The target was a bacterial VWFA domain-containing protein.

Target sequence: MRYKSVLLVSMCIITSSLTFNACKDGNANGTKTEASLLGKKFITAQNLNISILLDLSDRIDPKRNPSPSMEFYRRDLGYIESISNAFEGHLRSKPIIKINDQIQVYFEPEPLNAEINSLAKKLRLSFSKNNLTKESIKKMSTQFTSISEQIYKLAINDKKYLGADIWGFFKNKVKDYCIKPDHRNILFILTDGYMFHEDSKFMEGNRSSYLTSPLIKALKLQSSEYCNLIKEKGYGFVKATEGLTNLEVVILGINPAKGNPFEGDVINAFWTNWLQSMNVKGPITKPMSADLPSNLDPVIQKYINY

Starting minibinder: MTREEIEAMTEGELIDEVVRMLKERAAARGGVLSEEEVERKWAEYQDIFLSDDPDVKRRFRERFPD

Every structure and binding change described here was predicted by computer, not observed in an experiment.

Our model suggested that the binder replacement S51M hindered recognition of the target. S51 sat in a loop and only grazed the target's K134. With methionine there, the complex could not be modelled reliably, and so faint an original contact did not explain why. The starting design remained the template, the best design so far, on which each new mutant was built.

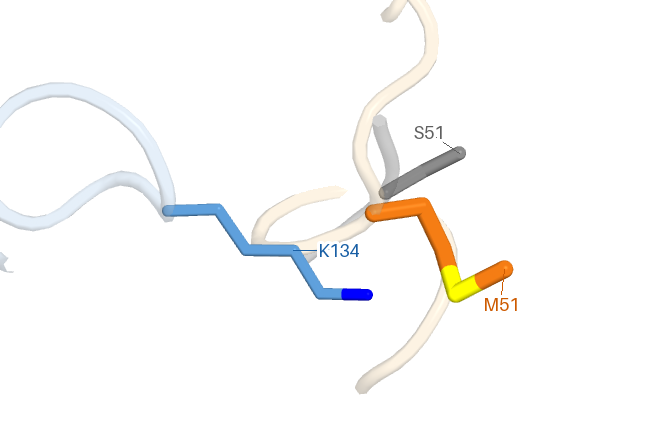
S51M near the target's K134, laid onto the template's pose, with the old side chain gray, the new one orange and target residues blue. Each close-up shows one of several predicted models, with close polar atoms joined by dashes; only those that persist from model to model count as bonds in the text.

Predicted binding placed Q46E about level with the template, which stayed unchanged. Q46, in the binder's third helix, lay against the target's I96 and hydrogen-bonded to its backbone. Glutamate, similar in shape, did both too. Elsewhere, the binder's E39 took over from W42 in touching the target's P95, and the salt bridge from binder D52 to target K134 was lost.

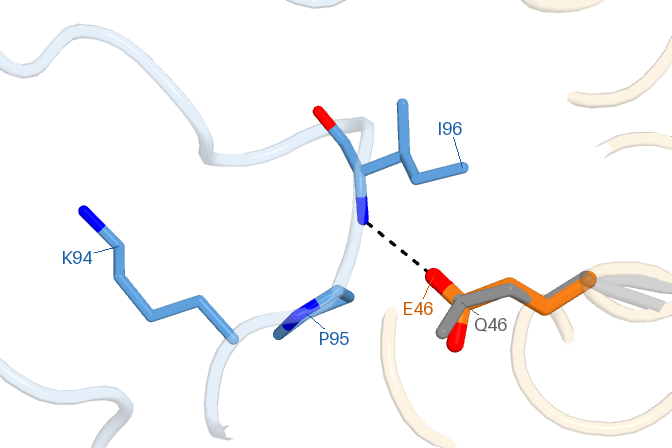
Q46E beside the target's K94, P95 and I96.

E36A was worth a look because it barely moved predicted binding. Neither glutamate nor alanine at this third-helix position made lasting contact with the target, so there was apparently little to lose. It was not adopted.

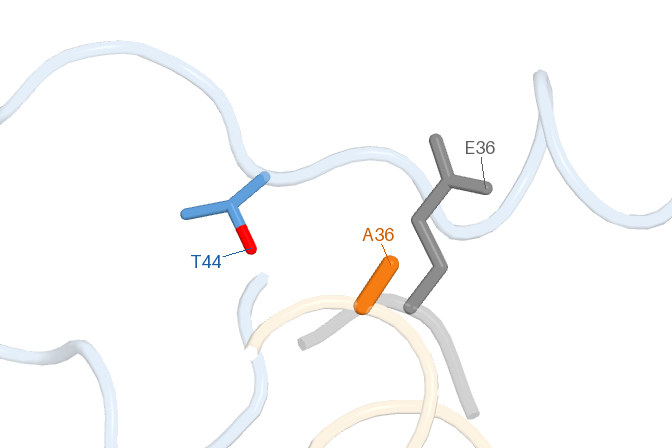
E36A with the target's T44.

The model suggested that E11H enhanced recognition. In the binder's second helix, E11 had merely brushed the target's T133. Histidine rested against that threonine and hydrogen-bonded to the backbone of the target's L132, although the binder's L50 lost touch with target K134. Unlike a charged glutamate, histidine can donate a hydrogen bond, which probably suited this target loop. The mutant became the template.

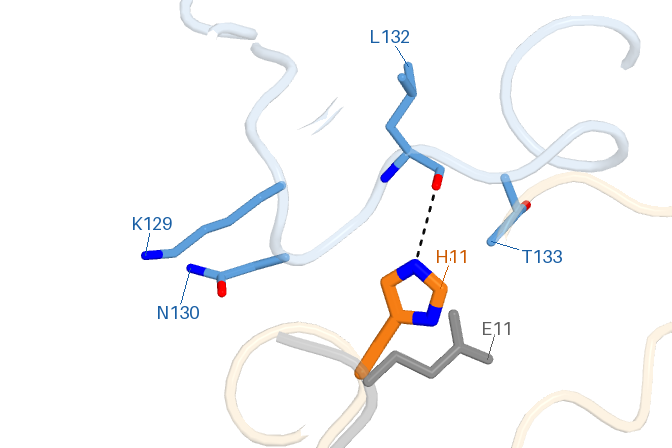
E11H beside the target's K129, N130, L132 and T133.

For W42F, the prediction fell far below the template. The tryptophan, in the binder's third helix, had covered the target's P95, I96 and I97, and the mutant yielded no dependable complex. Phenylalanine is also aromatic, but its smaller ring may have covered too little of this hydrophobic patch. Tryptophan stayed.

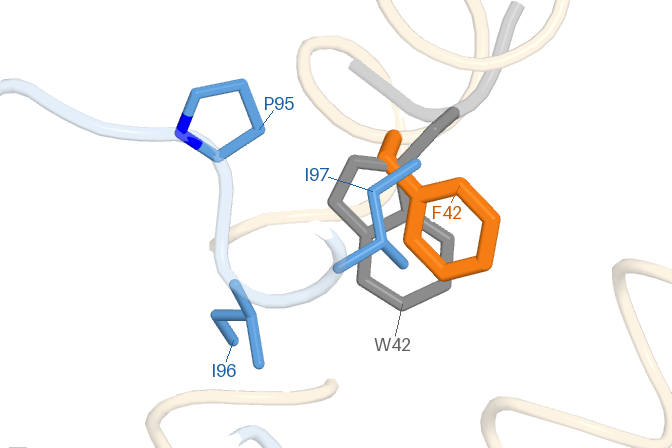
W42F with the target's P95, I96 and I97, laid onto the template's pose.

I15M deserved attention because it severely impaired predicted binding. From the binder's second helix, I15 leaned on the target's K129, whose long hydrocarbon stem can pair with a nonpolar neighbor. With methionine, the model could not settle on a bound arrangement. This suggested that the compact, branched shape of isoleucine mattered as well as its hydrophobicity, and I15 was retained.

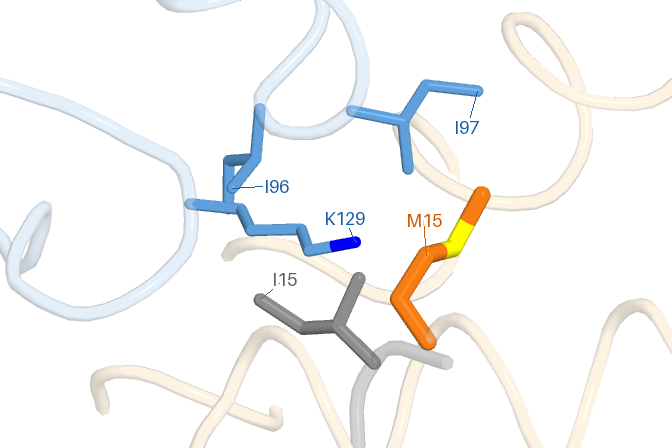
I15M with the target's I96, I97 and K129, laid onto the template's pose.

Our model suggested that G12Q, Q46I and F49L together greatly hindered recognition, and the mutant was dropped. G12, in the binder's second helix, had lightly touched the target's K129 and N130, while Q46 and F49, in the third, both met target I96. No convincing complex emerged. Glutamine might have crowded position 12, isoleucine could not supply the side-chain hydrogen bond at 46, and leucine offered less surface at 49, but these effects could not be separated.

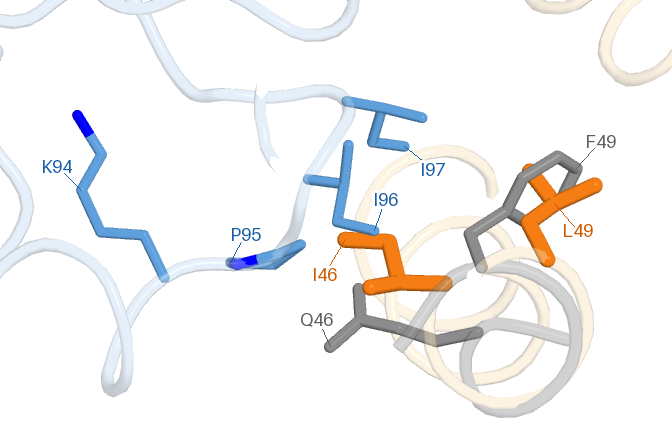
Q46I and F49L with the target's K94, P95, I96 and I97, laid onto the template's pose.

Computed binding put H11Q far above the template. Histidine had hydrogen-bonded to the backbone of the target's L132 and touched T133. Glutamine gave up the T133 contact but bonded to the backbone at both K129 and L132. Its flexible amide, able to donate two hydrogen bonds, presumably matched this loop better than either histidine or the original glutamate.

Other contacts shifted too. The binder's I15 reached target I96 as L50 left it, E39 met target P95, and Q46 added a hydrogen bond to the backbone of target K94. This mutant took over as the template.

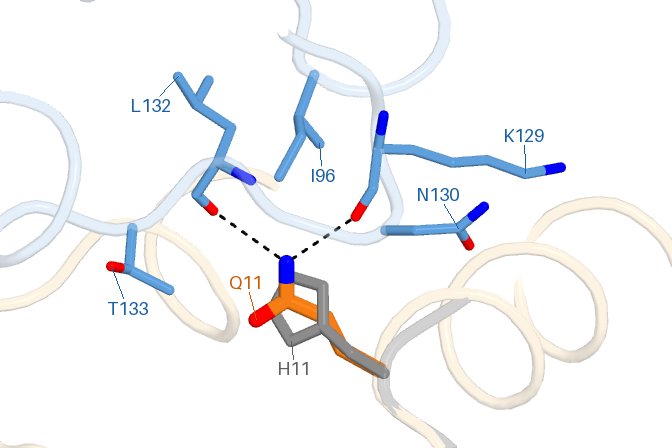
H11Q beside the target's I96, K129, N130, L132 and T133, with the old binder laid onto the new pose.

Q46E merited a second look because, on this template, it again left predicted binding about the same. Glutamate kept the contact with the target's P95 and the hydrogen bond to the I96 backbone, but lost the bond to K94 and the packing against I96. Meanwhile, the binder's L50 returned to I96 and W42 slipped off P95. The changes seemed to balance, and the template kept glutamine.

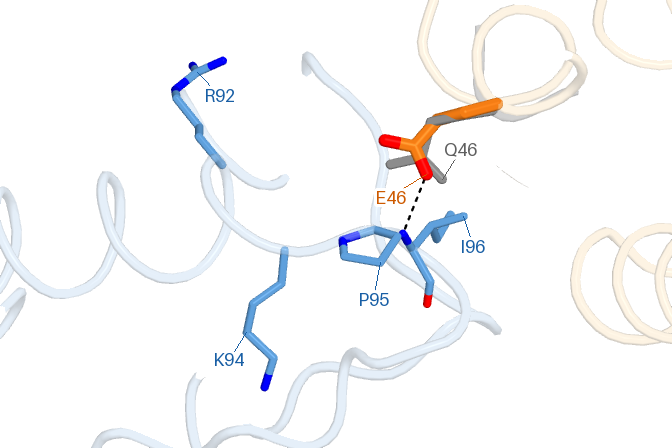
Q46E beside the target's R92, K94, P95 and I96.

The model suggested that combining I15F, W42F and D52E sharply weakened recognition. In the template, I15 touched the target's I96 and K129, W42 spanned target residues 95 to 97, and the binder's loop residue D52 formed a salt bridge with target K134. The mutant could not be placed with confidence and was set aside. W42F had been very damaging alone, so this result said little about the other two replacements.

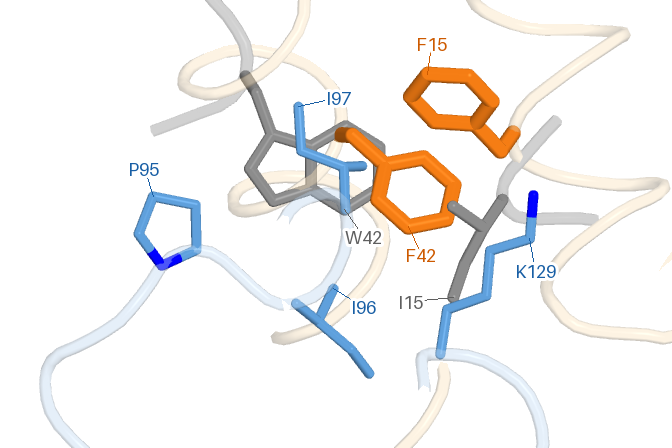
W42F and I15F with the target's P95, I96, I97 and K129, laid onto the template's pose.

Taken together, I15E, W42V and L50F came out far below the template in predicted binding, with no trustworthy complex. They put a charge beside the target's hydrophobic I96, shrank the side chain covering P95 through I97, and enlarged the binder loop residue that lay against target L132 and T133. Any of these could have contributed, and none was kept.

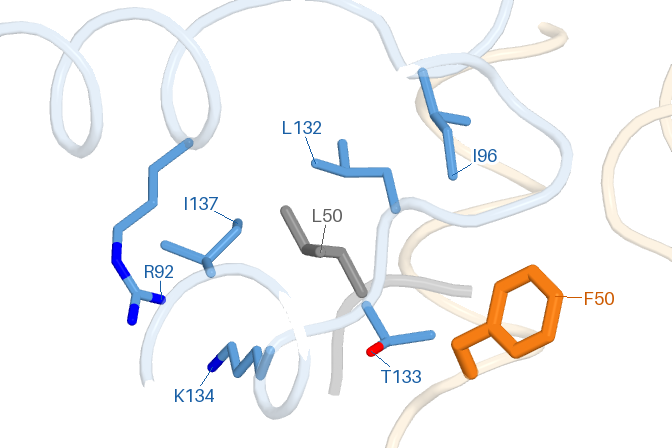
L50F with the target's R92, I96, L132, T133, K134 and I137, laid onto the template's pose.

I15R was worth examining because it drastically reduced predicted binding. Where isoleucine had nestled against the target's I96 and K129, arginine brought a long, positively charged side chain toward a hydrophobic residue and another positive charge. No reliable bound structure resulted. As with methionine, the likely lesson was that this spot needed a close nonpolar fit, and the template was unchanged.

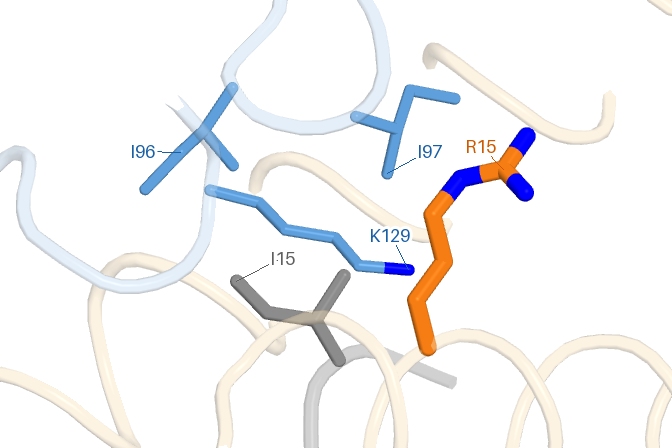
I15R with the target's I96, I97 and K129, laid onto the template's pose.

Our model suggested that E36A, E44P and Q46E, all in the binder's third helix, jointly enhanced recognition. Positions 36 and 44 made no sustained target contact before or after. E46 lost glutamine's hydrogen bond to the target's K94 backbone, but kept the one to I96, packed against P95 and I96, and newly reached target F42. The binder's L50 regained I96, while W42 left P95.

E36A and Q46E had each been neutral alone, and E44P was never tested separately. Proline tends to bend a helix and might have repositioned E46, but no single replacement could be credited. All three entered the template.

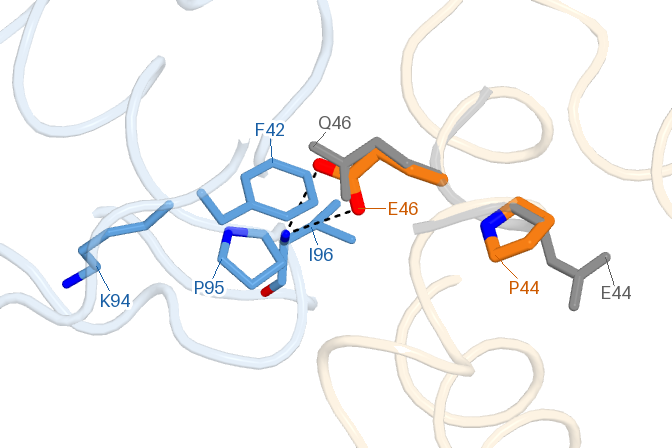
Q46E and E44P with the target's F42, K94, P95 and I96, and the old binder laid onto the new pose.

The prediction for R20L, R40A and R59A together placed that mutant below the template, so the arginines stayed. These positions, in the binder's second, third and fourth helices, had no persistent target contact in either design, leaving the decline unexplained by the interface. Removing three positive charges may have disturbed the binder's own fold or charge balance.

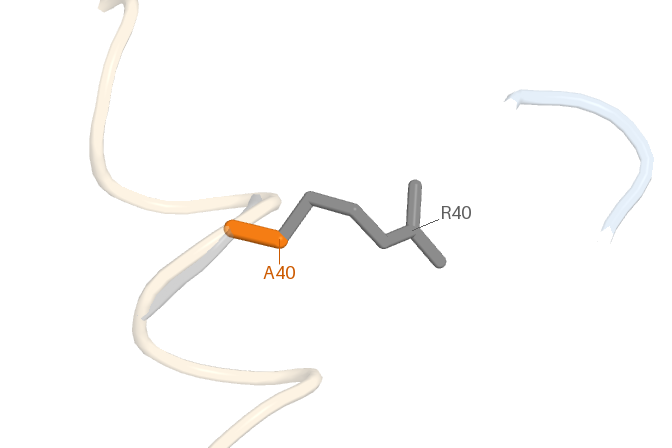
R40A, with the old binder laid onto the new pose and no target residue close enough to draw.

E17Q bore mentioning because it did not appreciably move predicted binding. Neither side chain at this second-helix position held a contact with the target, consistent with its charge mattering little. The template kept glutamate.

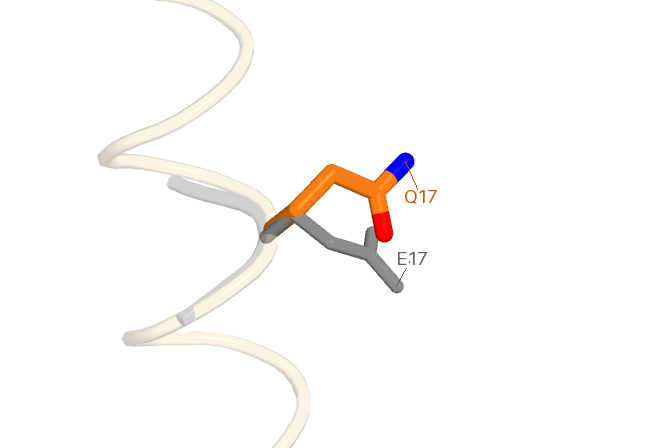
E17Q, with no target residue close enough to draw.

The best design overall was therefore the template carrying E11Q, E36A, E44P and Q46E. Its interface was modelled with confidence, and its predicted binding was far better than that of the starting design.

Final sequence: MTREEIEAMTQGELIDEVVRMLKERAAARGGVLSEAEVERKWAPYEDIFLSDDPDVKRRFRERFPD

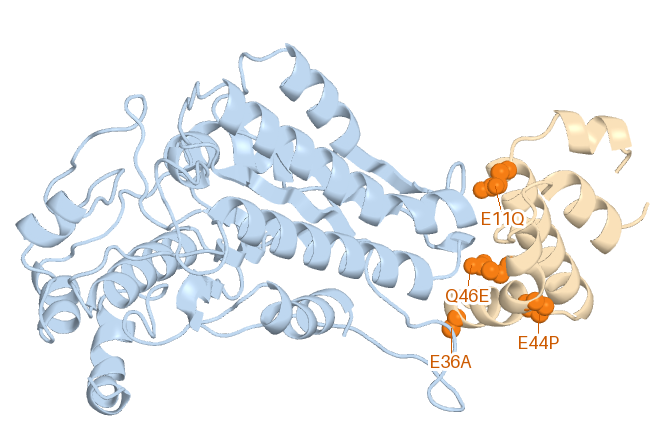
The final complex, with the target pale blue, the binder pale orange and side chains that differ from the start as orange spheres.

So what did this target want from a binder? The predictions favored a hydrophobic center, with the binder's large W42 over target I96 and I97, its branched I15 against I96 and K129, and L50 against I96, L132 and T133. They also favored polar side chains that reached the target's backbone: glutamine at binder position 11 for K129 and L132, and glutamine or glutamate at 46 for I96. Around these, the binder's acidic D16 paired with target K129, E35 and E39 with K98, and D52 with K134, although the value of those salt bridges was never isolated.

The predictions argued against shrinking the binder's W42, putting a longer or charged side chain at 15, placing methionine at 51, or removing the arginines at 20, 40 and 59 together, even though those three made no steady contact with the target.